User: The target is a cysteine-rich secretory protein family protein from Demequina, possibly just one domain of it, and the binder is a nanobody.

Target sequence: MLRRLAGLVATAALLAGCSSTPPPPDELAQEMFDLANEERVAQGVEPVEWSDCLEEKAADRAEPFIDDPDLEHETLMSSCHEGAKAGENLARSNLSAAEVVEAWMNSAGHRANLLDADFTIGAVTCVLADPGPEGEDSGMRACSFLYEGESPE

Starting nanobody: EVQLVESGGGLVQPGGSLRLSCAASGVTSNPIALGWFRQAPGKGREFVATHFVRGDIVRTNYADSVKGRFTISRDNAGNSVYLQMNSLRAEDTAVYYCLFLVRDELGRPKYNAYWGQGTQVTVSS

Structure prediction before any mutation:
């Protein structure tokens, strides 16, 4: 006794996977700064203060990173605290601020900068990277987090 | 303008207790973190305790030297942070500073870490 059942048509709901674009560059930079300071304080290190001077320098670092994902660190042309210790964490990704800070914490060199107790000021600048053909926001960000300590006395 | 005022310091015998308070005014956003640091004469400022609140996530951390003796807490309004210090020792002698880590909501914040002026704790016979 052969029963042929009509094939069950399963309609799979397609989940739109394009709703997780990172925030605008300025909001992303602020979130990275806040999360880095949260991590510093959690690890027993004083938070760094935001520096408008370092923000300008971080912008100068982030701009070349737009076109060169392998951009290596270079000596800064000037510092905000003359003669101070300096550090830089770069990121080029479509990740959230939390994901970038976590990645920095899992990288020995980036972690060393983020948690360095000698740094007293910092700033983050993020810029749009890899725009689409009509200048669309692709979700890619290039960010520089700069740190400086105090000038030696 | 944000202002933080510590109070509750003083002179206490070893084994005694103190409760430090830090009252904030001018804070318009919920703090991301609340904390206590201390500085003994001739030393750098060192971590004591932090309390983090980010959405529903709450974390509390202590320096190893104070675990089990000190407790950080806050009021529900978030404008005050406290440090209950029990079983005090001579090495706890320091100026204690409170810290508020605050995100300003009106644009890019320039200074989102605020420090009090400090309160002296002296543990001596």
């Amino acid at each position: 006794m052969l029963r042929r059942l009509a094939g069950l048509v399963a309609t799979a709901a397609l989940l739109a996977g394009c709703s997780s674009t990172p925030p605008p560059p300025d909001e992303l930079a602020q979130e990275m700064f806040d999360l880095a300071n949260e991590e510093r304080v959690a690890q027993g290190v004083e938070p760094v203060e935001w520096s408008d001077c370092l923000e300008e320098k971080a912008a100068d670092r982030a701009e070349p990173f737009i076109d060169d994902p392998d951009l290596e660190h270079e000596t800064l042309m000037s510092s905000c605290h003359e003669g101070a210790k300096a550090g830089e964490n770069l990121a080029r990704s479509n990740l959230s601020a939390a994901e970038v800070v976590e990645a920095w914490m899992n990288s020995a060199g980036h972690r060393a900068n983020l948690l360095d107790a000698d740094f007293t000021i910092g700033a983050v600048t993020c810029v749009l990277a890899d725009p689409g053909p009509e200048g669309e926001d692709s979700g890619m960000r290039a960010c520089s987090f700069l740190y400086e300590g105090e000038s030696p006395e | 303008e944000v202002q933080l005022v510590e109070s509750g310091g003083g002179l206490v015998q070893p084994g005694g207790s103190l409760r430090l308070s830090c009252a904030a005014s001018g804070v318009t956003s919920n703090p991301i973190a609340l904390g206590w640091f201390r500085q003994a004469p001739g030393k750098g400022r060192e971590f004591v305790a932090t309390h983090f609140v980010r959405g529903d996530i709450v974390r509390t951390n202590y320096a190893d030297s104070v675990k089990g003796r000190f407790t950080i807490s806050r009021d529900n309004a978030g404008n005050s942070v406290y440090l209950q210090m029990n079983s005090l020792r001579a090495e706890d002698t320091a100026v204690y500073y409170c810290l508020f880590l605050v995100r300003d909501e009106l644009g890019r914040p320039k200074y989102n870490a605020y420090w009090g002026q400090g309160t002296q704790v002296t543990v001596s016979s």

Where does the nanobody sit?

Model: It covers an acid-rich helix running through target Gln30 to Gln43, the following loop from Gly44 to Trp50, and Asp52 and Glu55 beyond. CDR1 and CDR2 face the helix, framework residues meet the loop, and CDR3 reaches across both. Numbering is sequential along each chain and follows no antibody scheme. All structures and outcomes here are computed predictions, with no measured affinity behind them.

User: What does R108G do in CDR3?

Model: R108G is predicted to impair binding, so the starting design remains the running best. Binder Arg108 forms a salt bridge with target Glu55. The glycine candidate cannot be placed reliably, which leaves the cause uncertain, though removing the whole side chain may make the loop too flexible.

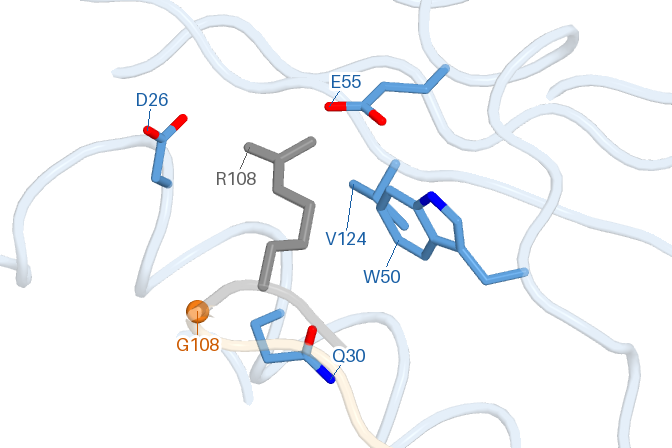
R108G overlaid on the earlier pose, with the old side chain gray, the new residue orange, and target residues including Trp50 and Glu55 blue. Dashes in these pictures mark polar contacts in a single prediction; the text goes by what most predictions agree on, which may be fewer bonds.

User: And R103K, in the same loop?

Model: Predicted binding is about the same, and R103K is not kept. Binder Arg103 pairs with target Asp34, whereas lysine finds no lasting partner. The bridge from binder Lys110 to target Asp52 also goes, while binder Leu101 gains contact with target Glu38. Neither salt bridge seems essential here.

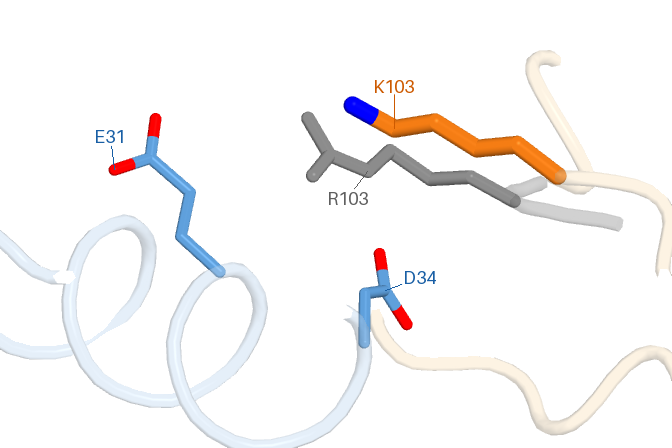
R103K beside target Glu31 and Asp34.

User: What about I32N in CDR1?

Model: I32N is predicted to improve binding and becomes the running best. Isoleucine rests against target Asp34 and Glu38, a hydrophobic group beside acids. Asparagine stays against Glu38 and donates a hydrogen bond to it, which plausibly suits this polar patch better. Binder Leu101 and Tyr111 also close in on that glutamate, although some packing on target Val41 and Gln30 is lost.

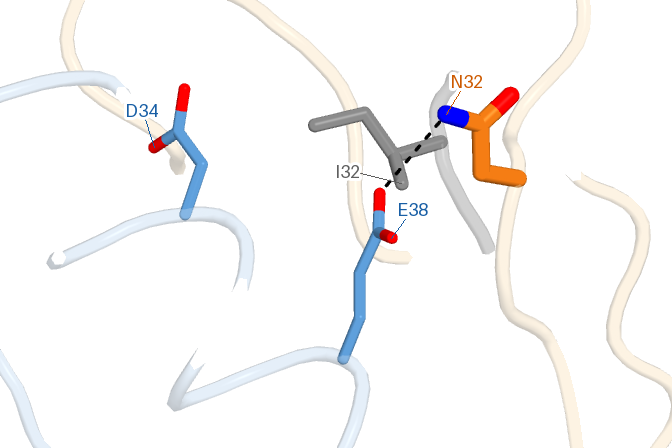
I32N with target Asp34 and Glu38.

User: How does T50K fare in CDR2?

Model: This change is predicted to impair binding severely and is dropped. Binder Thr50 lies against target Val41, and the lysine candidate has no dependable pose. A long, charged side chain probably fits poorly where a small one meets a hydrophobic surface.

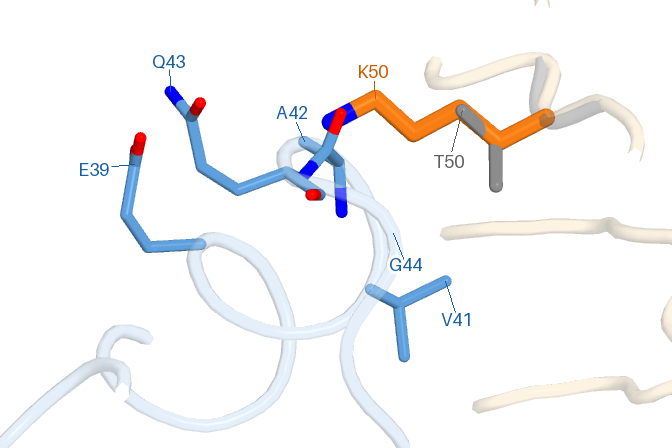
T50K superimposed on the earlier pose, near target Val41, Ala42 and Gly44.

User: What happens with N32Y?

Model: N32Y is predicted to impair binding greatly, so asparagine stays. Binder Asn32 packs against target Glu38 and hydrogen-bonds to it. No trustworthy arrangement emerges with tyrosine, so crowding of the helix by its ring is only a possible explanation.

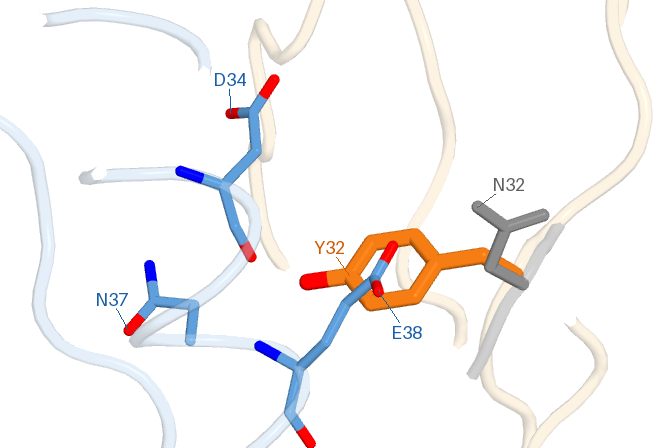
N32Y laid onto the earlier pose, with target Asp34, Asn37 and Glu38.

User: And R108K?

Model: R108K is predicted to improve binding, and it joins I32N in the running best. In the I32N design, binder Arg108 only grazes target Asp26 and Glu55. Lysine makes a salt bridge with Glu55 and lies against target Trp50, suggesting that its length suits both the acid and the ring. Elsewhere, binder Thr50 gains a hydrogen bond to the backbone of target Ala42.

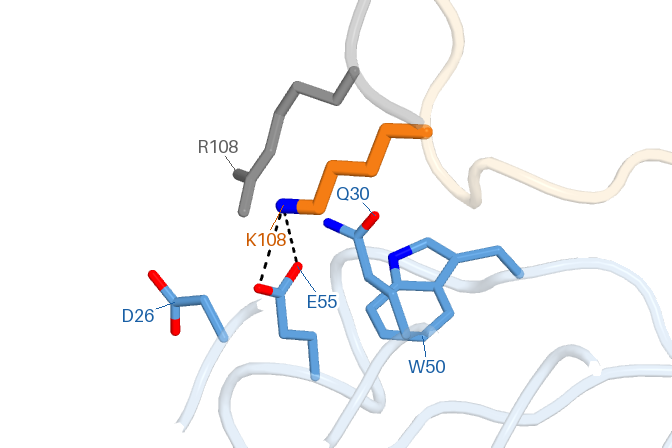
R108K among target Asp26, Gln30, Trp50 and Glu55.

User: What comes of combining R54V+L99M+P109W+Y111A?

Model: Together they are predicted to impair binding, and none is carried forward. In CDR2, Val54 gives up arginine's packing on target Leu35 and its bridge to Glu38. In CDR3, Met99 keeps target Val41 but loses Pro47, and Trp109 trades packing on target Phe33 and Trp50 for a backbone hydrogen bond to Gln30. Binder Ala111 loses target Glu38 but makes backbone hydrogen bonds to Asp34 and Asn37.

Salt bridges appear elsewhere, while binder Thr50 loses its bonds to the target backbone. The losses may outweigh the gains, but no single change can be blamed.

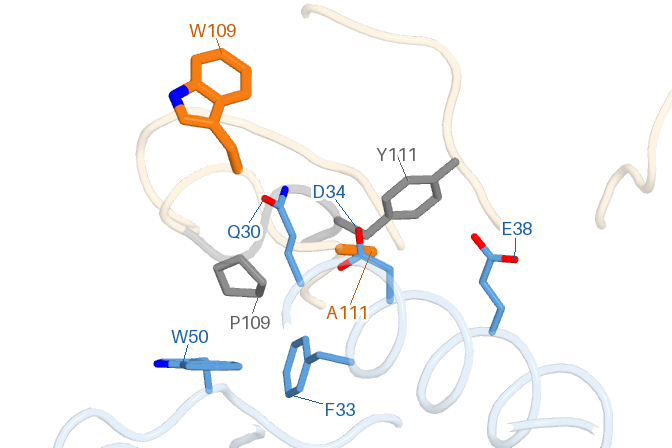
Y111A+P109W with target Gln30, Phe33, Asp34, Glu38 and Trp50.

User: What does R59T do in CDR2?

Model: R59T leaves predicted binding essentially unchanged, so the running best stands. Binder Arg59 bridges to target Glu39, while threonine holds no steady contact. Binder Arg54 switches from target Leu35 and Glu38 to Glu39, which may partly compensate.

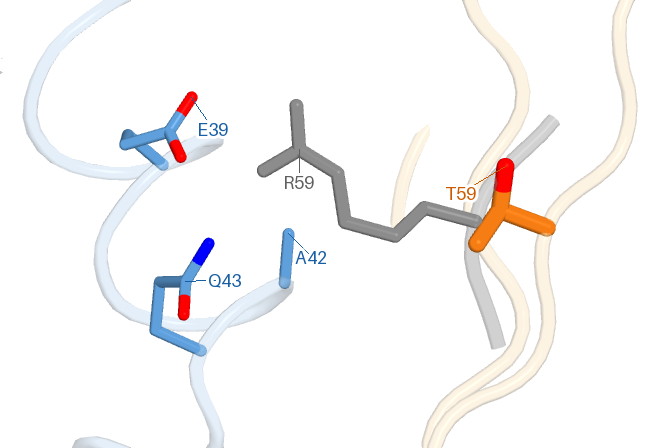
R59T near target Glu39, Ala42 and Gln43.

User: And F52V, also in CDR2?

Model: F52V is predicted to improve binding and enters the running best. Binder Phe52 touches target Glu38 and Ala42, and valine keeps both while adding Val41. A compact, branched side chain may nestle more closely against the helix. The gain comes even though binder Asn32 loses its hold on target Glu38, and binder Thr50 its bond to target Ala42.

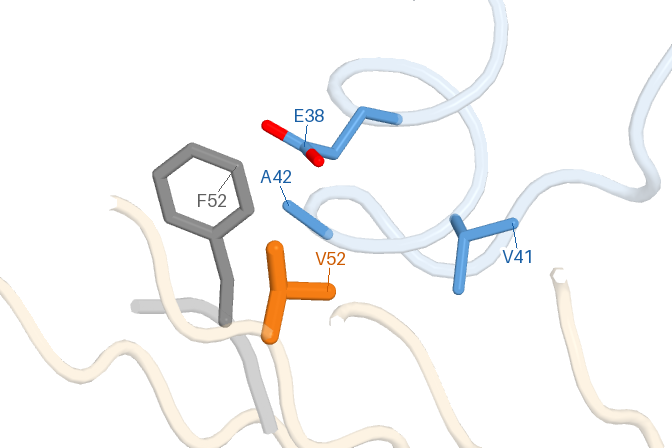
F52V against target Glu38, Val41 and Ala42.

User: How about A113P in CDR3?

Model: The prediction for A113P is neutral, and alanine stays. Binder Ala113 rests on target Pro47, and proline extends that contact to Glu49. The loop appears to accommodate the ring without clearly benefiting.

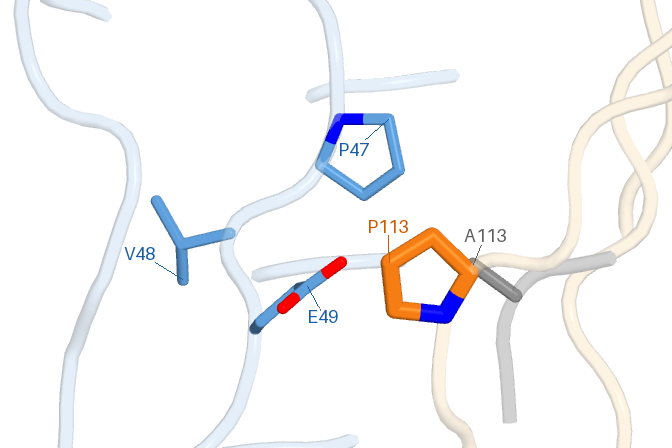
A113P alongside target Pro47, Val48 and Glu49.

User: What does P109N do?

Model: P109N makes little difference to predicted binding and is not adopted. Binder Pro109 lies against target Phe33 and Trp50, whereas asparagine makes a backbone hydrogen bond to target Gln30. The polar contact may roughly offset the lost packing.

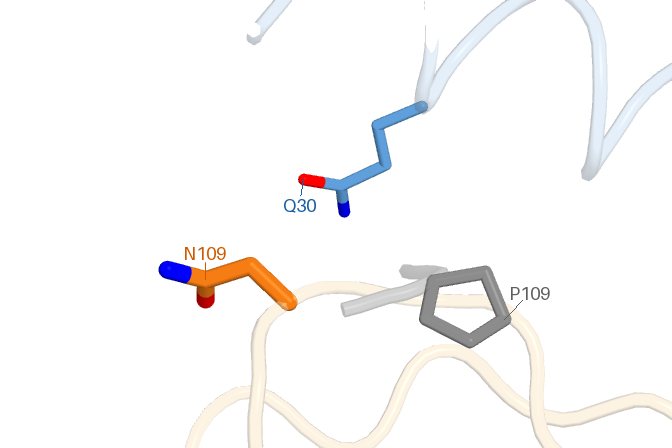
P109N near target Gln30, with the old binder laid onto the new pose.

User: What about N32H+V52M+K110R+Y111H?

Model: This candidate is predicted to impair binding and is set aside. Binder His32 hydrogen-bonds to target Glu38, which asparagine now only brushes. Binder Arg110 reaches target Trp50 and Glu55, where lysine merely skims Gln30 and Asp34. However, binder Met52 loses target Val41, and binder His111 exchanges tyrosine's packing and backbone bond at target Asp34 for a hydrogen bond to Glu49.

Binder Ala33 and Thr50 also lose contacts with target Val41. Loosening around that valine could explain the result, though the changes cannot be separated.

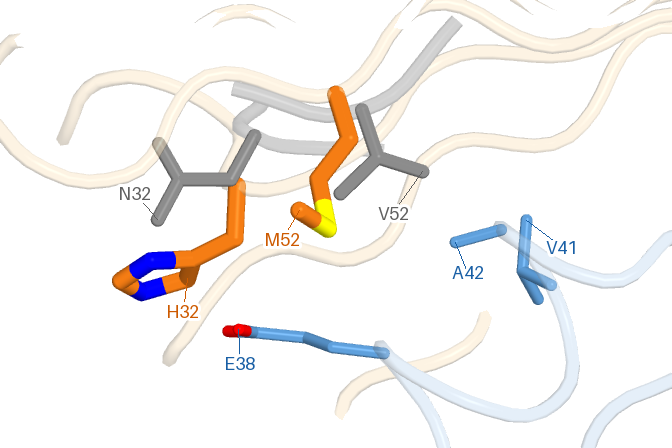
V52M+N32H with target Glu38, Val41 and Ala42.

User: And L34V in CDR1?

Model: Binding is predicted to stay level with L34V, so leucine remains. Either side chain scarcely reaches target Val41, consistent with a minor role at the interface. Binder Tyr111 picks up contact with target Glu38, to no evident effect.

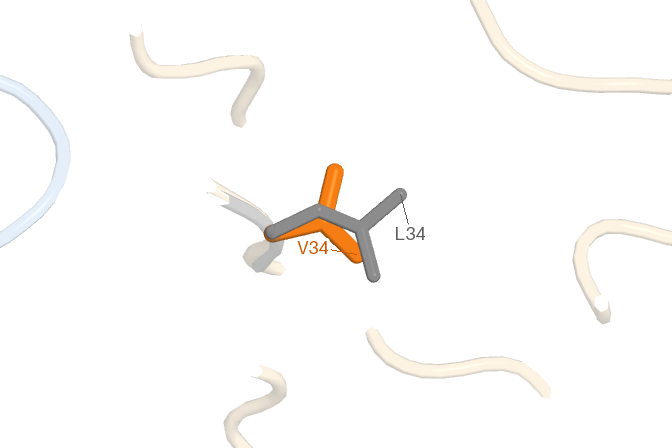
L34V, with no target residue near enough to be drawn.

User: How does K108L fare?

Model: K108L has no clear effect on predicted binding, and lysine is retained. Leucine leaves target Trp50 and Glu55 for Glu27. Binder Pro109 also comes away from target Phe33 and Trp50, but binder Lys110 moves onto that tryptophan. The salt bridge thus looks dispensable, perhaps because the loop can rearrange.

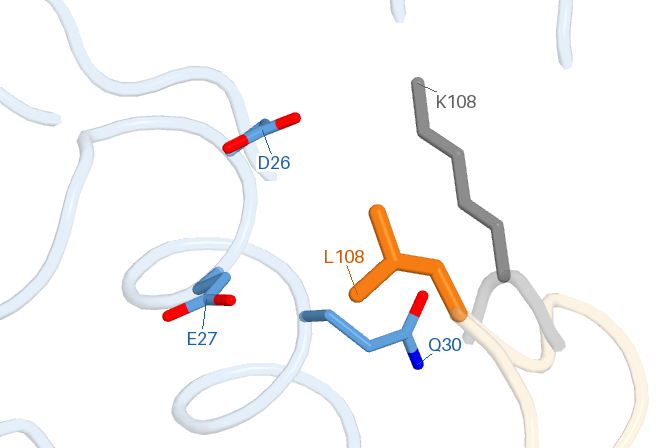
K108L near target Asp26, Glu27 and Gln30, with the old binder overlaid on the new pose.

User: What about P109M?

Model: Predicted binding holds steady, and P109M is not kept. Methionine swaps proline's contacts with target Phe33 and Trp50 for packing and a backbone hydrogen bond at Gln30. Binder Lys110 again covers target Trp50, and binder Asn32 regains its bond to target Glu38, which may balance the exchange.

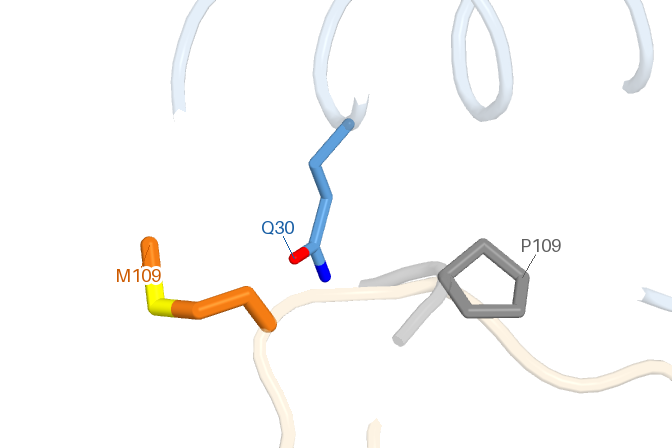
P109M beside target Gln30, with the old binder superimposed on the new pose.

User: What comes of P109N+K110V+Y111L+A113P?

Model: The combination is predicted to improve binding and becomes the running best. Binder Asn109 only brushes target Gln30, but Val110, replacing a loosely engaged lysine, packs there and takes over proline's contacts with target Phe33 and Trp50. Binder Leu111 keeps tyrosine's contacts with target Asp34, adding a backbone hydrogen bond to Asn37 and packing on Glu38. Binder Pro113 extends from target Pro47 to Val48 and Glu49.

P109N and A113P are each neutral alone, so the gain may come from the other two changes or from the loop settling as a unit.

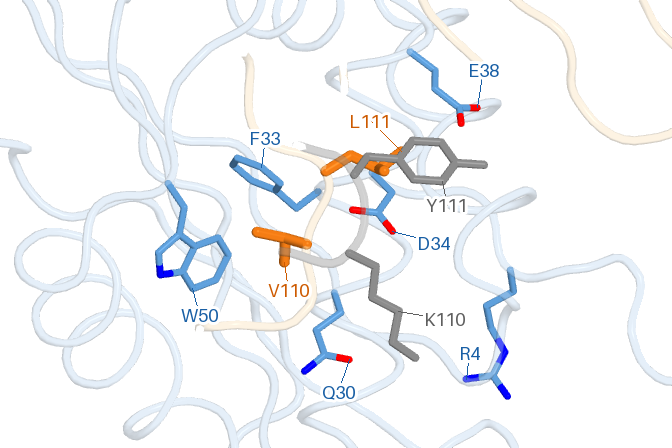
Y111L+K110V with target Gln30, Phe33, Asp34, Glu38 and Trp50.

User: And K108N?

Model: K108N is predicted to bind about as well, leaving the running best in place. Like lysine, asparagine touches target Trp50 and makes a backbone hydrogen bond to Gln30. A hydrogen bond to target Asp52 replaces the Glu55 salt bridge, apparently an even trade.

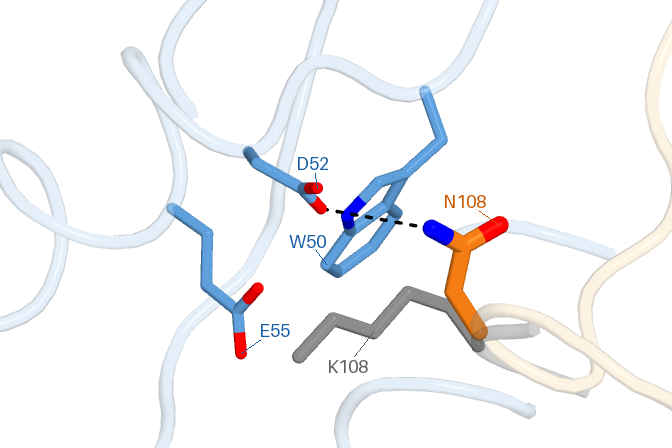
K108N among target Trp50, Asp52 and Glu55.

User: What does R54K do?

Model: Little shifts in predicted binding with R54K, so arginine stays. Lysine preserves the salt bridge to target Glu38 but loses the packing on Leu35, and binder Val52 slips off that glutamate. Those packing contacts seem to matter little here.

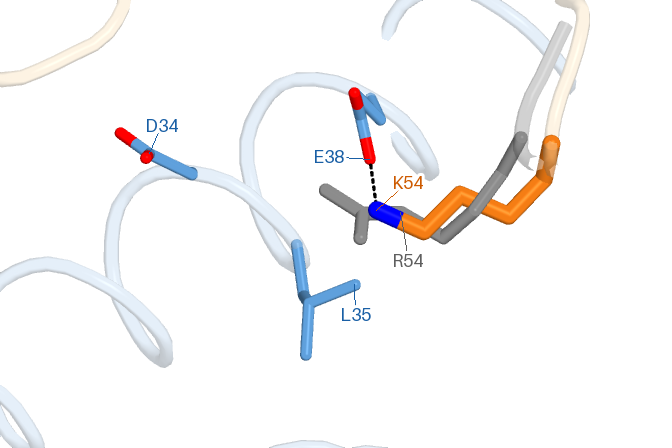
R54K beside target Asp34, Leu35 and Glu38.

User: Which design is best overall?

Model: It carries I32N+F52V+R108K+P109N+K110V+Y111L+A113P. It is predicted to bind far better than the starting nanobody, and its interface is modelled with confidence.

Final sequence: EVQLVESGGGLVQPGGSLRLSCAASGVTSNPNALGWFRQAPGKGREFVATHVVRGDIVRTNYADSVKGRFTISRDNAGNSVYLQMNSLRAEDTAVYYCLFLVRDELGKNVLNPYWGQGTQVTVSS

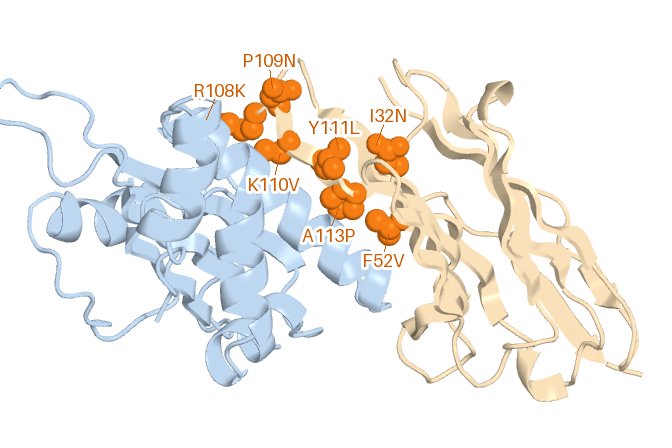
The whole final complex, with the target pale blue, the binder pale orange, and side chains that differ from the start as orange spheres.

User: What does this target want from a binder?

Model: The predictions favor close packing on the hydrophobic patches of an otherwise acidic site. Around target Val41, that means compact side chains at binder positions 50 and 52, threonine and valine, supported by Leu101. Near target Glu38, they favor a small polar asparagine at binder position 32.

In CDR3, they favor nonpolar Val110, Leu111 and Pro113 as a set with Asn109, covering target Phe33, Trp50 and Pro47 while the backbone hydrogen-bonds to the helix. Framework Phe37, Arg45, Phe47 and Trp115 hold the target loop around Gly44 and Glu46, though no candidate tests them.

Basic residues at binder positions 54, 59, 103 and 108 complement the target's acids, but each tolerates some substitution. At 108, lysine is favored over arginine, with leucine and asparagine comparable to lysine. The predictions argue against glycine at 108, against combinations that loosen contact with target Val41, and most strongly against lysine at binder position 50 or tyrosine at 32.